# Mutating a minibinder against a bacterial molybdopterin synthase sulfur carrier subunit

The target, the sulfur carrier subunit: MKIKVKYFLNFKKISGHSKEELFFKNEEVNVQDVFKVLNNKYQIEYKKVVSTGIVMVNNRSINQLKKENTILKDGDELIILPMISGG

The starting binder, 94 residues long: DEEEEEDDDDELERAFADDLDFEELSREVDRLRRRVYRVGANNNPDFRFVLRVVEKLQERVEDGNPPELFEDLEEILRAAKQMFRQFVRERRRQ

Computed backbone of the complex, before any changes:
């Protein structure tokens, strides 16, 4: 299964990418599974992201879905949008 | 669907993406804010957050912050417009 991740602002600097494709062996992948990879690679933690930003799947906020338990499909796009904070 | 002026805006915005100046982007931010308010989506926490991010970026770009913030403002505004279009589309199906 292939999941696309799109990074903005500080997440571009942290990951070194504007976008990236992640590959999973499982047929069923949720948002938490994606963040396990992001945490391992970049120390991007789900709880910190949702407390300071928005996670979107295919242009919908996961708050309108099942949050970390939102099931993803092959080719889905996950967007991580951070808050701009003071310095 | 025909009521979504955003589809026309996306085409226009795409045509001007490389040439847009700060004043044009600022007008697009104001227009999105007004549209969110018009449909009552300002009570939605996701739109409150996204608008705040866009407005803070607008302030920093206006203050002469690095040009990469201008590029991020454009991309984030585009994503916010798409999120708004999806929101309106879902409500109209009700």

The binder laid its third and fourth helices across the target's sheet, over Phe8, Ile54, Met56 and Leu81. Helix 3 also followed the target's C-terminal tail at Met83 and Ile84, while helix 4 ran from target Lys12 to the loop bearing Asn59 and Arg60. Nothing was measured in the lab: every structure and outcome here was computed. Each round mutated the baseline, meaning the best design up to that point.

1. Consider F49Y+Q82N. Predicted affinity was about level with the baseline, so the starting design stayed. Binder Tyr49 kept the phenylalanine's contacts with target Thr52, Gly53 and Ile54 and added backbone hydrogen bonds, while the shorter binder Asn82 lost a hydrogen bond to target Asn59. The new bonds may only have repaid the cost of desolvating a hydroxyl.

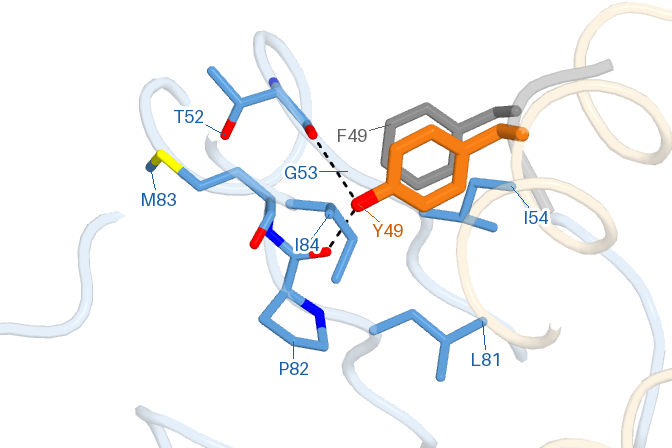
F49Y beside target Thr52, Ile54, Pro82 and Met83, with the old side chain gray, the new one orange and target residues blue. These views use one predicted model apiece and draw its polar contacts as dashes; some don't hold up in repeat predictions, and the text doesn't count them.

2. Carrying F49Y+R52L, the modelled complex appeared about as stable as the baseline, and the pair was dropped. Binder Tyr49 made the same backbone hydrogen bonds, again without evident benefit. Binder Leu52 gave up the arginine's contact with target Met83, suggesting that this contact was worth little.

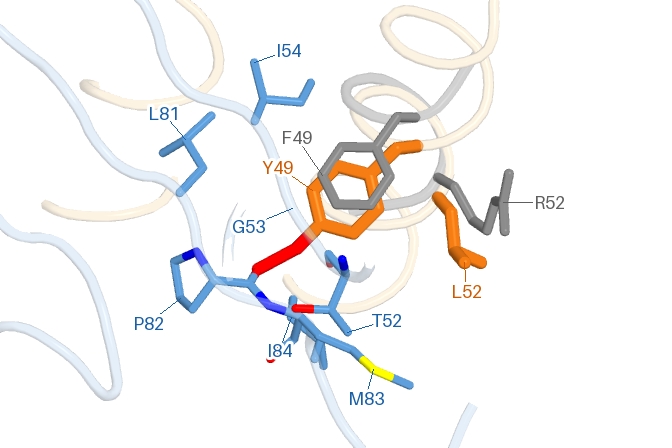
F49Y+R52L with target Thr52, Pro82, Met83 and Ile84.

3. The V50H+V53I variant was predicted to reduce affinity and was discarded. Binder Val50 had grazed target Ile54 and Leu81, and binder Val53 had rested on target Ile84. The mutant could not be placed reliably, so crowding by the larger side chains is only a guess.

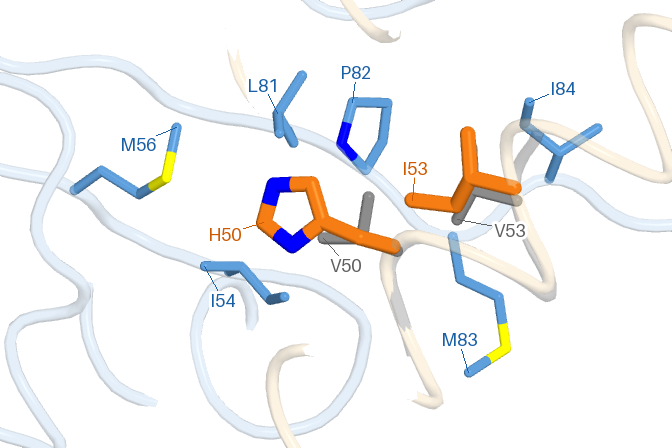
V50H+V53I near target Ile54, Leu81 and Ile84.

4. With L57H+R60F, the binder was predicted to hold the target less firmly, and the baseline stood. Binder Leu57 had lain against target Ile84, whereas histidine met target Leu9. Binder Phe60 only brushed target Ile84 and could not replace the arginine's hydrogen bond to the backbone of target Ser85. Either mutation may have loosened the tail.

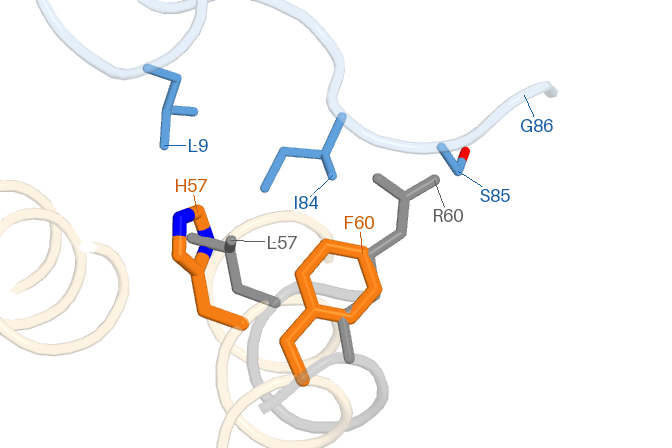
L57H+R60F beside target Leu9, Ile84 and Ser85.

5. Consider N44S+R52F. Computed affinity was essentially unchanged, and neither mutation was kept. Binder position 44, in a loop, made no lasting target contact in either form. Binder Phe52 traded the arginine's contact with target Met83 for a glancing one with Ile84, again implying that the arginine was dispensable.

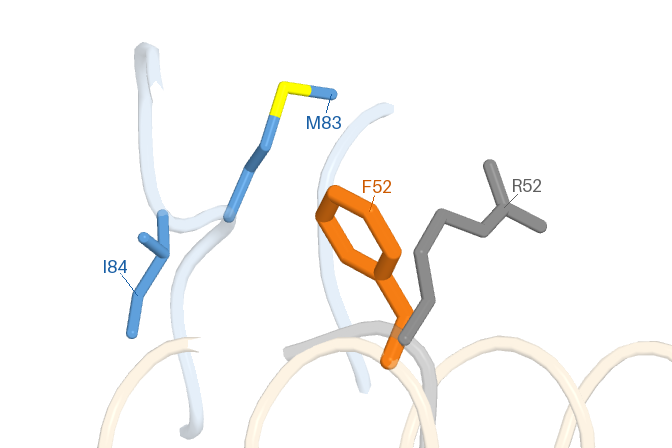
R52F next to target Met83 and Ile84.

6. Carrying E90D+R93A, the modelled complex appeared more stable, and this became the baseline. Binder Asp90 preserved the salt bridge to target Arg60 and added a hydrogen bond to target Gln64. The shorter acid plausibly fitted this polar patch better, although R93A, which lay out of contact, may have contributed indirectly.

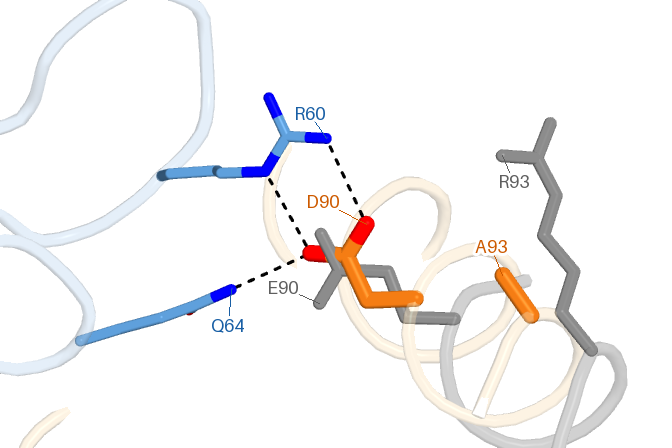
E90D+R93A with target Arg60 and Gln64.

7. R60H+I76L was an affinity-reducing change in the prediction and was set aside. Binder His60 lost the hydrogen bond to target Ser85 and scarcely reached Ile84. Binder Ile76 had fitted against target Phe8, Leu9 and Leu81, but leucine kept only Phe8. Since the two are isomers, branching may have mattered here beyond hydrophobicity.

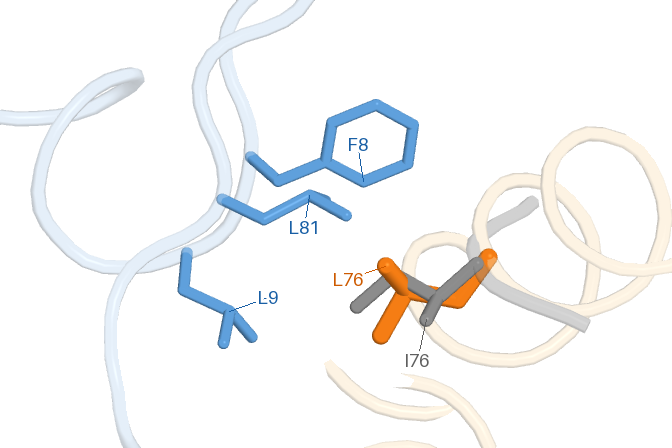
I76L among target Phe8, Leu9 and Leu81.

8. With F49Q+M83T, the binder was expected to hold the target far less firmly, so the baseline remained. Binder Phe49 had spanned target residues 52 to 54 and 81 to 83; glutamine retained just Ile54 and hydrogen-bonded to target Ser61. Binder Thr83 hardly reached target Met56, where methionine had packed. The binder shifted and its Asp46 left target Ser61, probably because hydrophobic support had been cut from both helices.

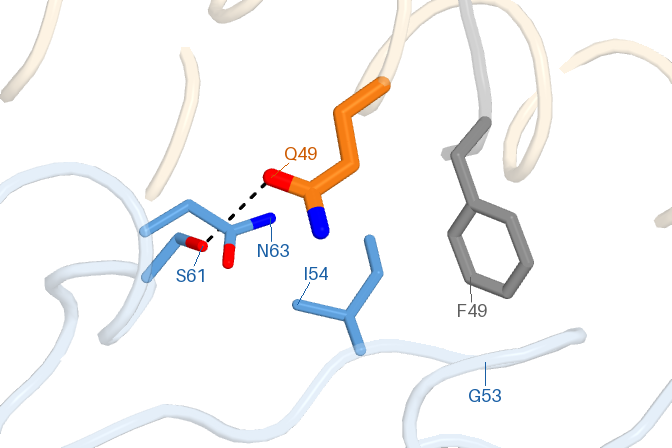
F49Q near target Ile54, Ser61 and Asn63, with the old binder superposed on the new pose.

9. Consider L57M+D90R. Predicted affinity fell relative to the baseline, which was retained. Binder Met57 touched target Leu9 and Ile84, as leucine did in this baseline, but binder Arg90 lost the links to target Arg60 and Gln64. Reversing the charge opposite an arginine seemed the likelier cause.

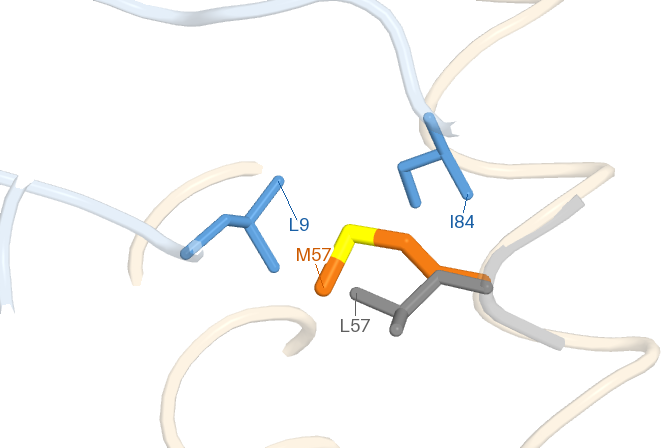
L57M beside target Leu9 and Ile84.

10. Carrying K56G+L69M, the computed complex looked about as stable as the baseline and did not replace it. Glycine gave up most of binder Lys56's contact with target Ile84 and Gly87, while binder position 69 stayed off the interface. The lysine's packing against the tail apparently added little.

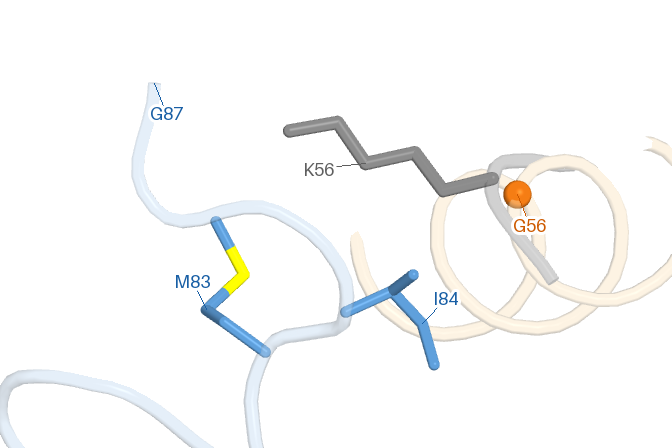
K56G alongside target Met83, Ile84 and Gly87.

11. The L73F+A79V variant was predicted to enhance affinity and was carried forward. Binder Ala79 had only skimmed target Met56, whereas valine reached target Phe8, Met56 and Ile79. Filling space over this hydrophobic sheet is the natural explanation. Binder Phe73 made no steady target contact, though an effect within the binder cannot be excluded.

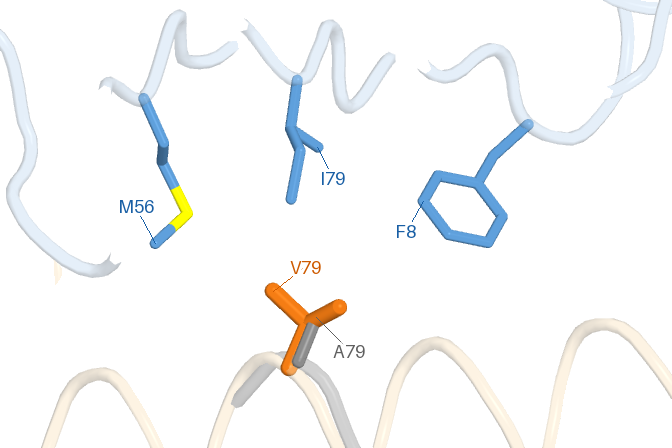
A79V facing target Phe8, Met56 and Ile79.

12. With V79L+Q82R, the binder was predicted to hold the target more firmly, giving a new baseline. Binder Leu79 stayed on target Met56 and Ile79 but left Phe8. Binder Arg82 hydrogen-bonded to target Asn59, which the glutamine by then only grazed. Longer reach at either position may have helped; this round did not separate them.

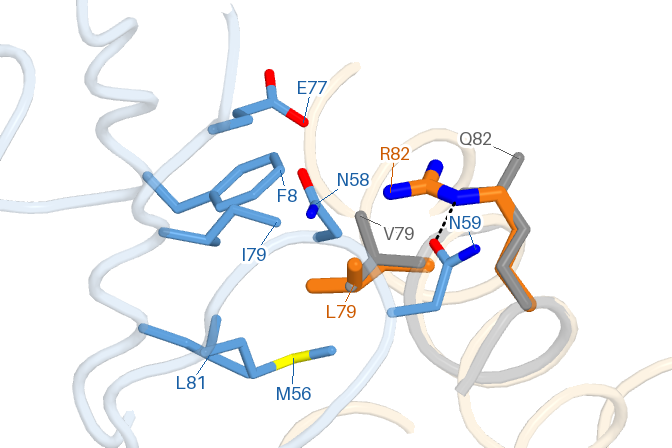
V79L+Q82R with target Met56, Asn59 and Ile79.

13. Consider V53I+D90T. Predicted affinity dropped sharply, and both were rejected. Binder residue 53 moved from target Met83 to Leu81 and Ile84, while nearby binder Phe49 lost target Thr52, Leu81 and Pro82, as though crowded out. Neutral binder Thr90 also forfeited the salt bridge and hydrogen bond, so the damage could have come from both sites.

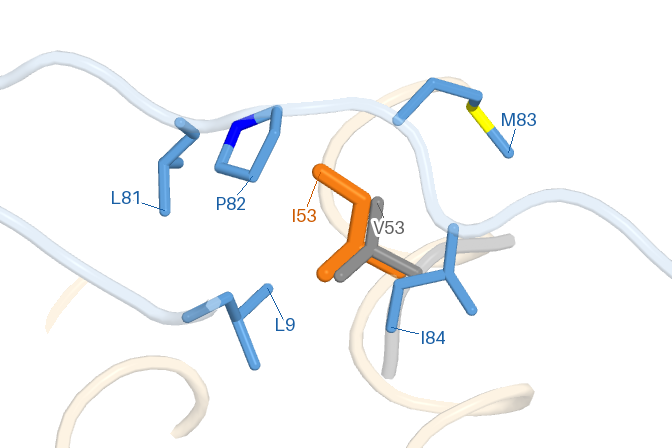
V53I near target Leu81, Met83 and Ile84.

14. Carrying L51M+V53T, the modelled complex appeared roughly as stable as the baseline, which stayed. Binder position 51 had no steady target contact, and binder Thr53 leaned on target Ile84 instead of Met83. Threonine is nearly valine's shape, suggesting that size counted for more here than strict hydrophobicity.

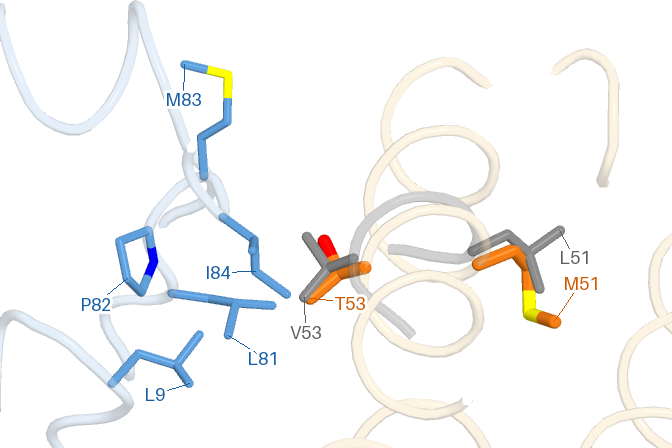
L51M+V53T with target Leu81, Met83 and Ile84.

15. V53H+L57I was computed to be strongly affinity-reducing and was not kept. Binder His53 reached beyond valine's partner, target Met83, to Leu81 and Ile84, and hydrogen-bonded to the Pro82 backbone. Binder Ile57 still touched target Ile84. These contacts do not explain the loss, though confining a bulky polar ring may have been costly.

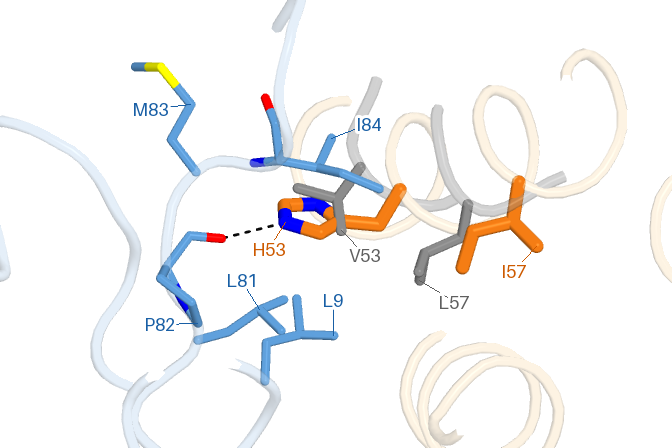
V53H+L57I beside target Leu81, Pro82, Met83 and Ile84.

16. With L25T+F49G, the binder was expected to grip the target less firmly, and the baseline held. Binder position 25, in helix 2, was off the interface. Binder Gly49 reduced the ring's broad footprint to a faint touch on target Ile54. That was the probable cause, though either mutation could also have destabilized its helix.

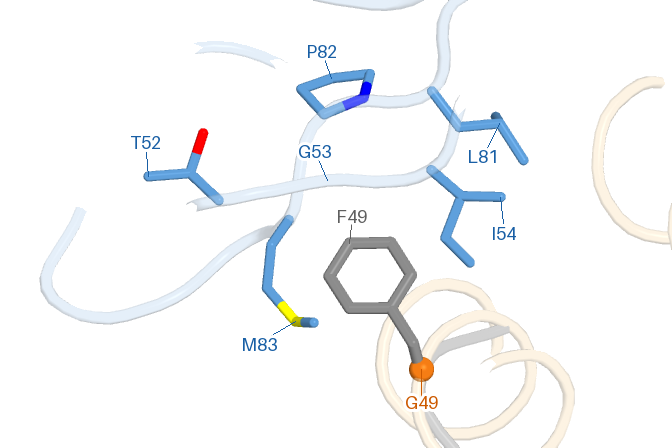
F49G opposite target Thr52, Ile54, Leu81 and Pro82.

17. Consider E75L+M83K. Computed affinity was greatly lowered, and the pair was dropped. Binder Glu75 had formed a salt bridge with target Lys6 and lain against Phe8, while binder Met83 had covered target Met56. No dependable arrangement emerged for the mutant, but removing an ion pair and putting charge on a nonpolar patch are both plausible penalties.

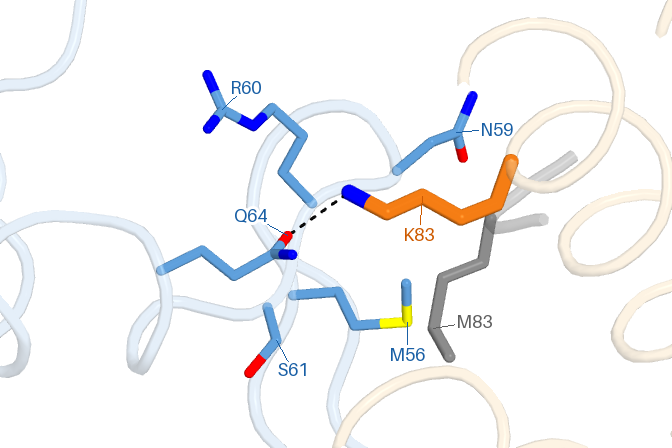
M83K near target Met56, Asn59 and Arg60.

18. Carrying L79K+Q86R, the modelled complex appeared far less stable than the baseline, which was kept. Binder Lys79 found a salt bridge to target Glu77 but abandoned Met56. Binder Arg86 lost the glutamine's contact with target Asn59 and brought positive charge close to target Arg60. Lost packing and repulsion presumably outweighed the new ion pair.

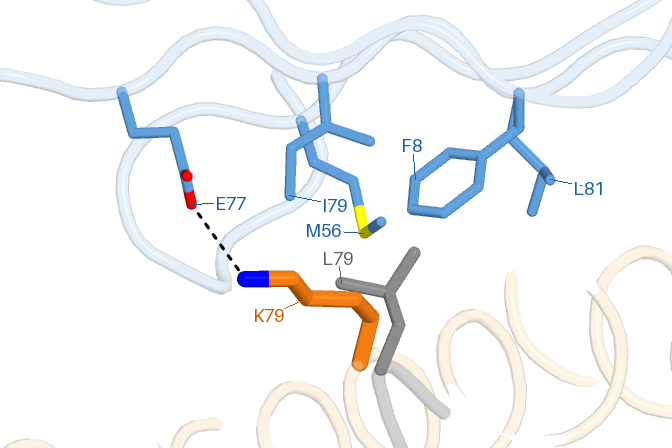
L79K among target Met56, Glu77 and Ile79.

The best design came from round 12. It carried L73F+A79L+Q82R+E90D+R93A relative to the start and was predicted to bind far better, with a confidently modelled interface.

Its sequence: DEEEEEDDDDELERAFADDLDFEELSREVDRLRRRVYRVGANNNPDFRFVLRVVEKLQERVEDGNPPELFEDFEEILRLAKRMFRQFVRDRRAQ

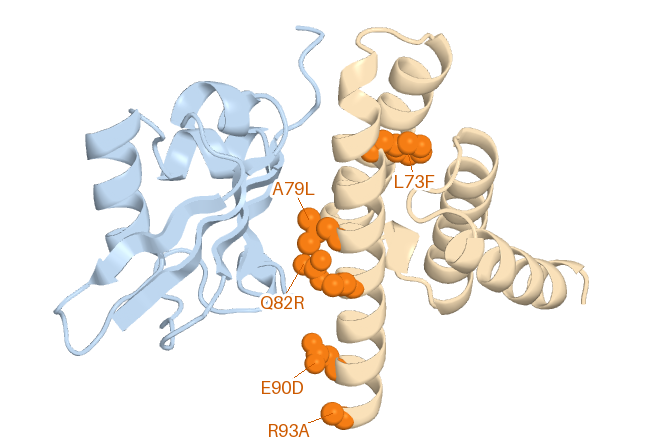
The whole final complex, with the target pale blue, the binder pale orange and side chains that differ from the start as orange spheres.

For this target, the predictions favored a hydrophobic center with polar edges. On binder helix 3, that meant an aromatic ring at 49, with tyrosine no better than phenylalanine, and a valine-sized residue at 53. Binder Leu57 and Arg60 seemed worth keeping against the target's tail, whereas positions 52 and 56 tolerated change. On helix 4, they favored Ile76, an aliphatic residue larger than alanine at 79, and Met83, together covering the target's sheet. At the edges, they favored acids at binder 75 and 90, facing target Lys6 and Arg60, and a long hydrogen-bond donor at 82 for target Asn59.

Because mutations came in pairs, these assignments remain inferences. The changes the predictions argued against were losing the ring at binder 49, adding bulk at 53, putting polar or charged side chains at 79 or 83, and placing positive charge at 86 or 90, opposite target Arg60.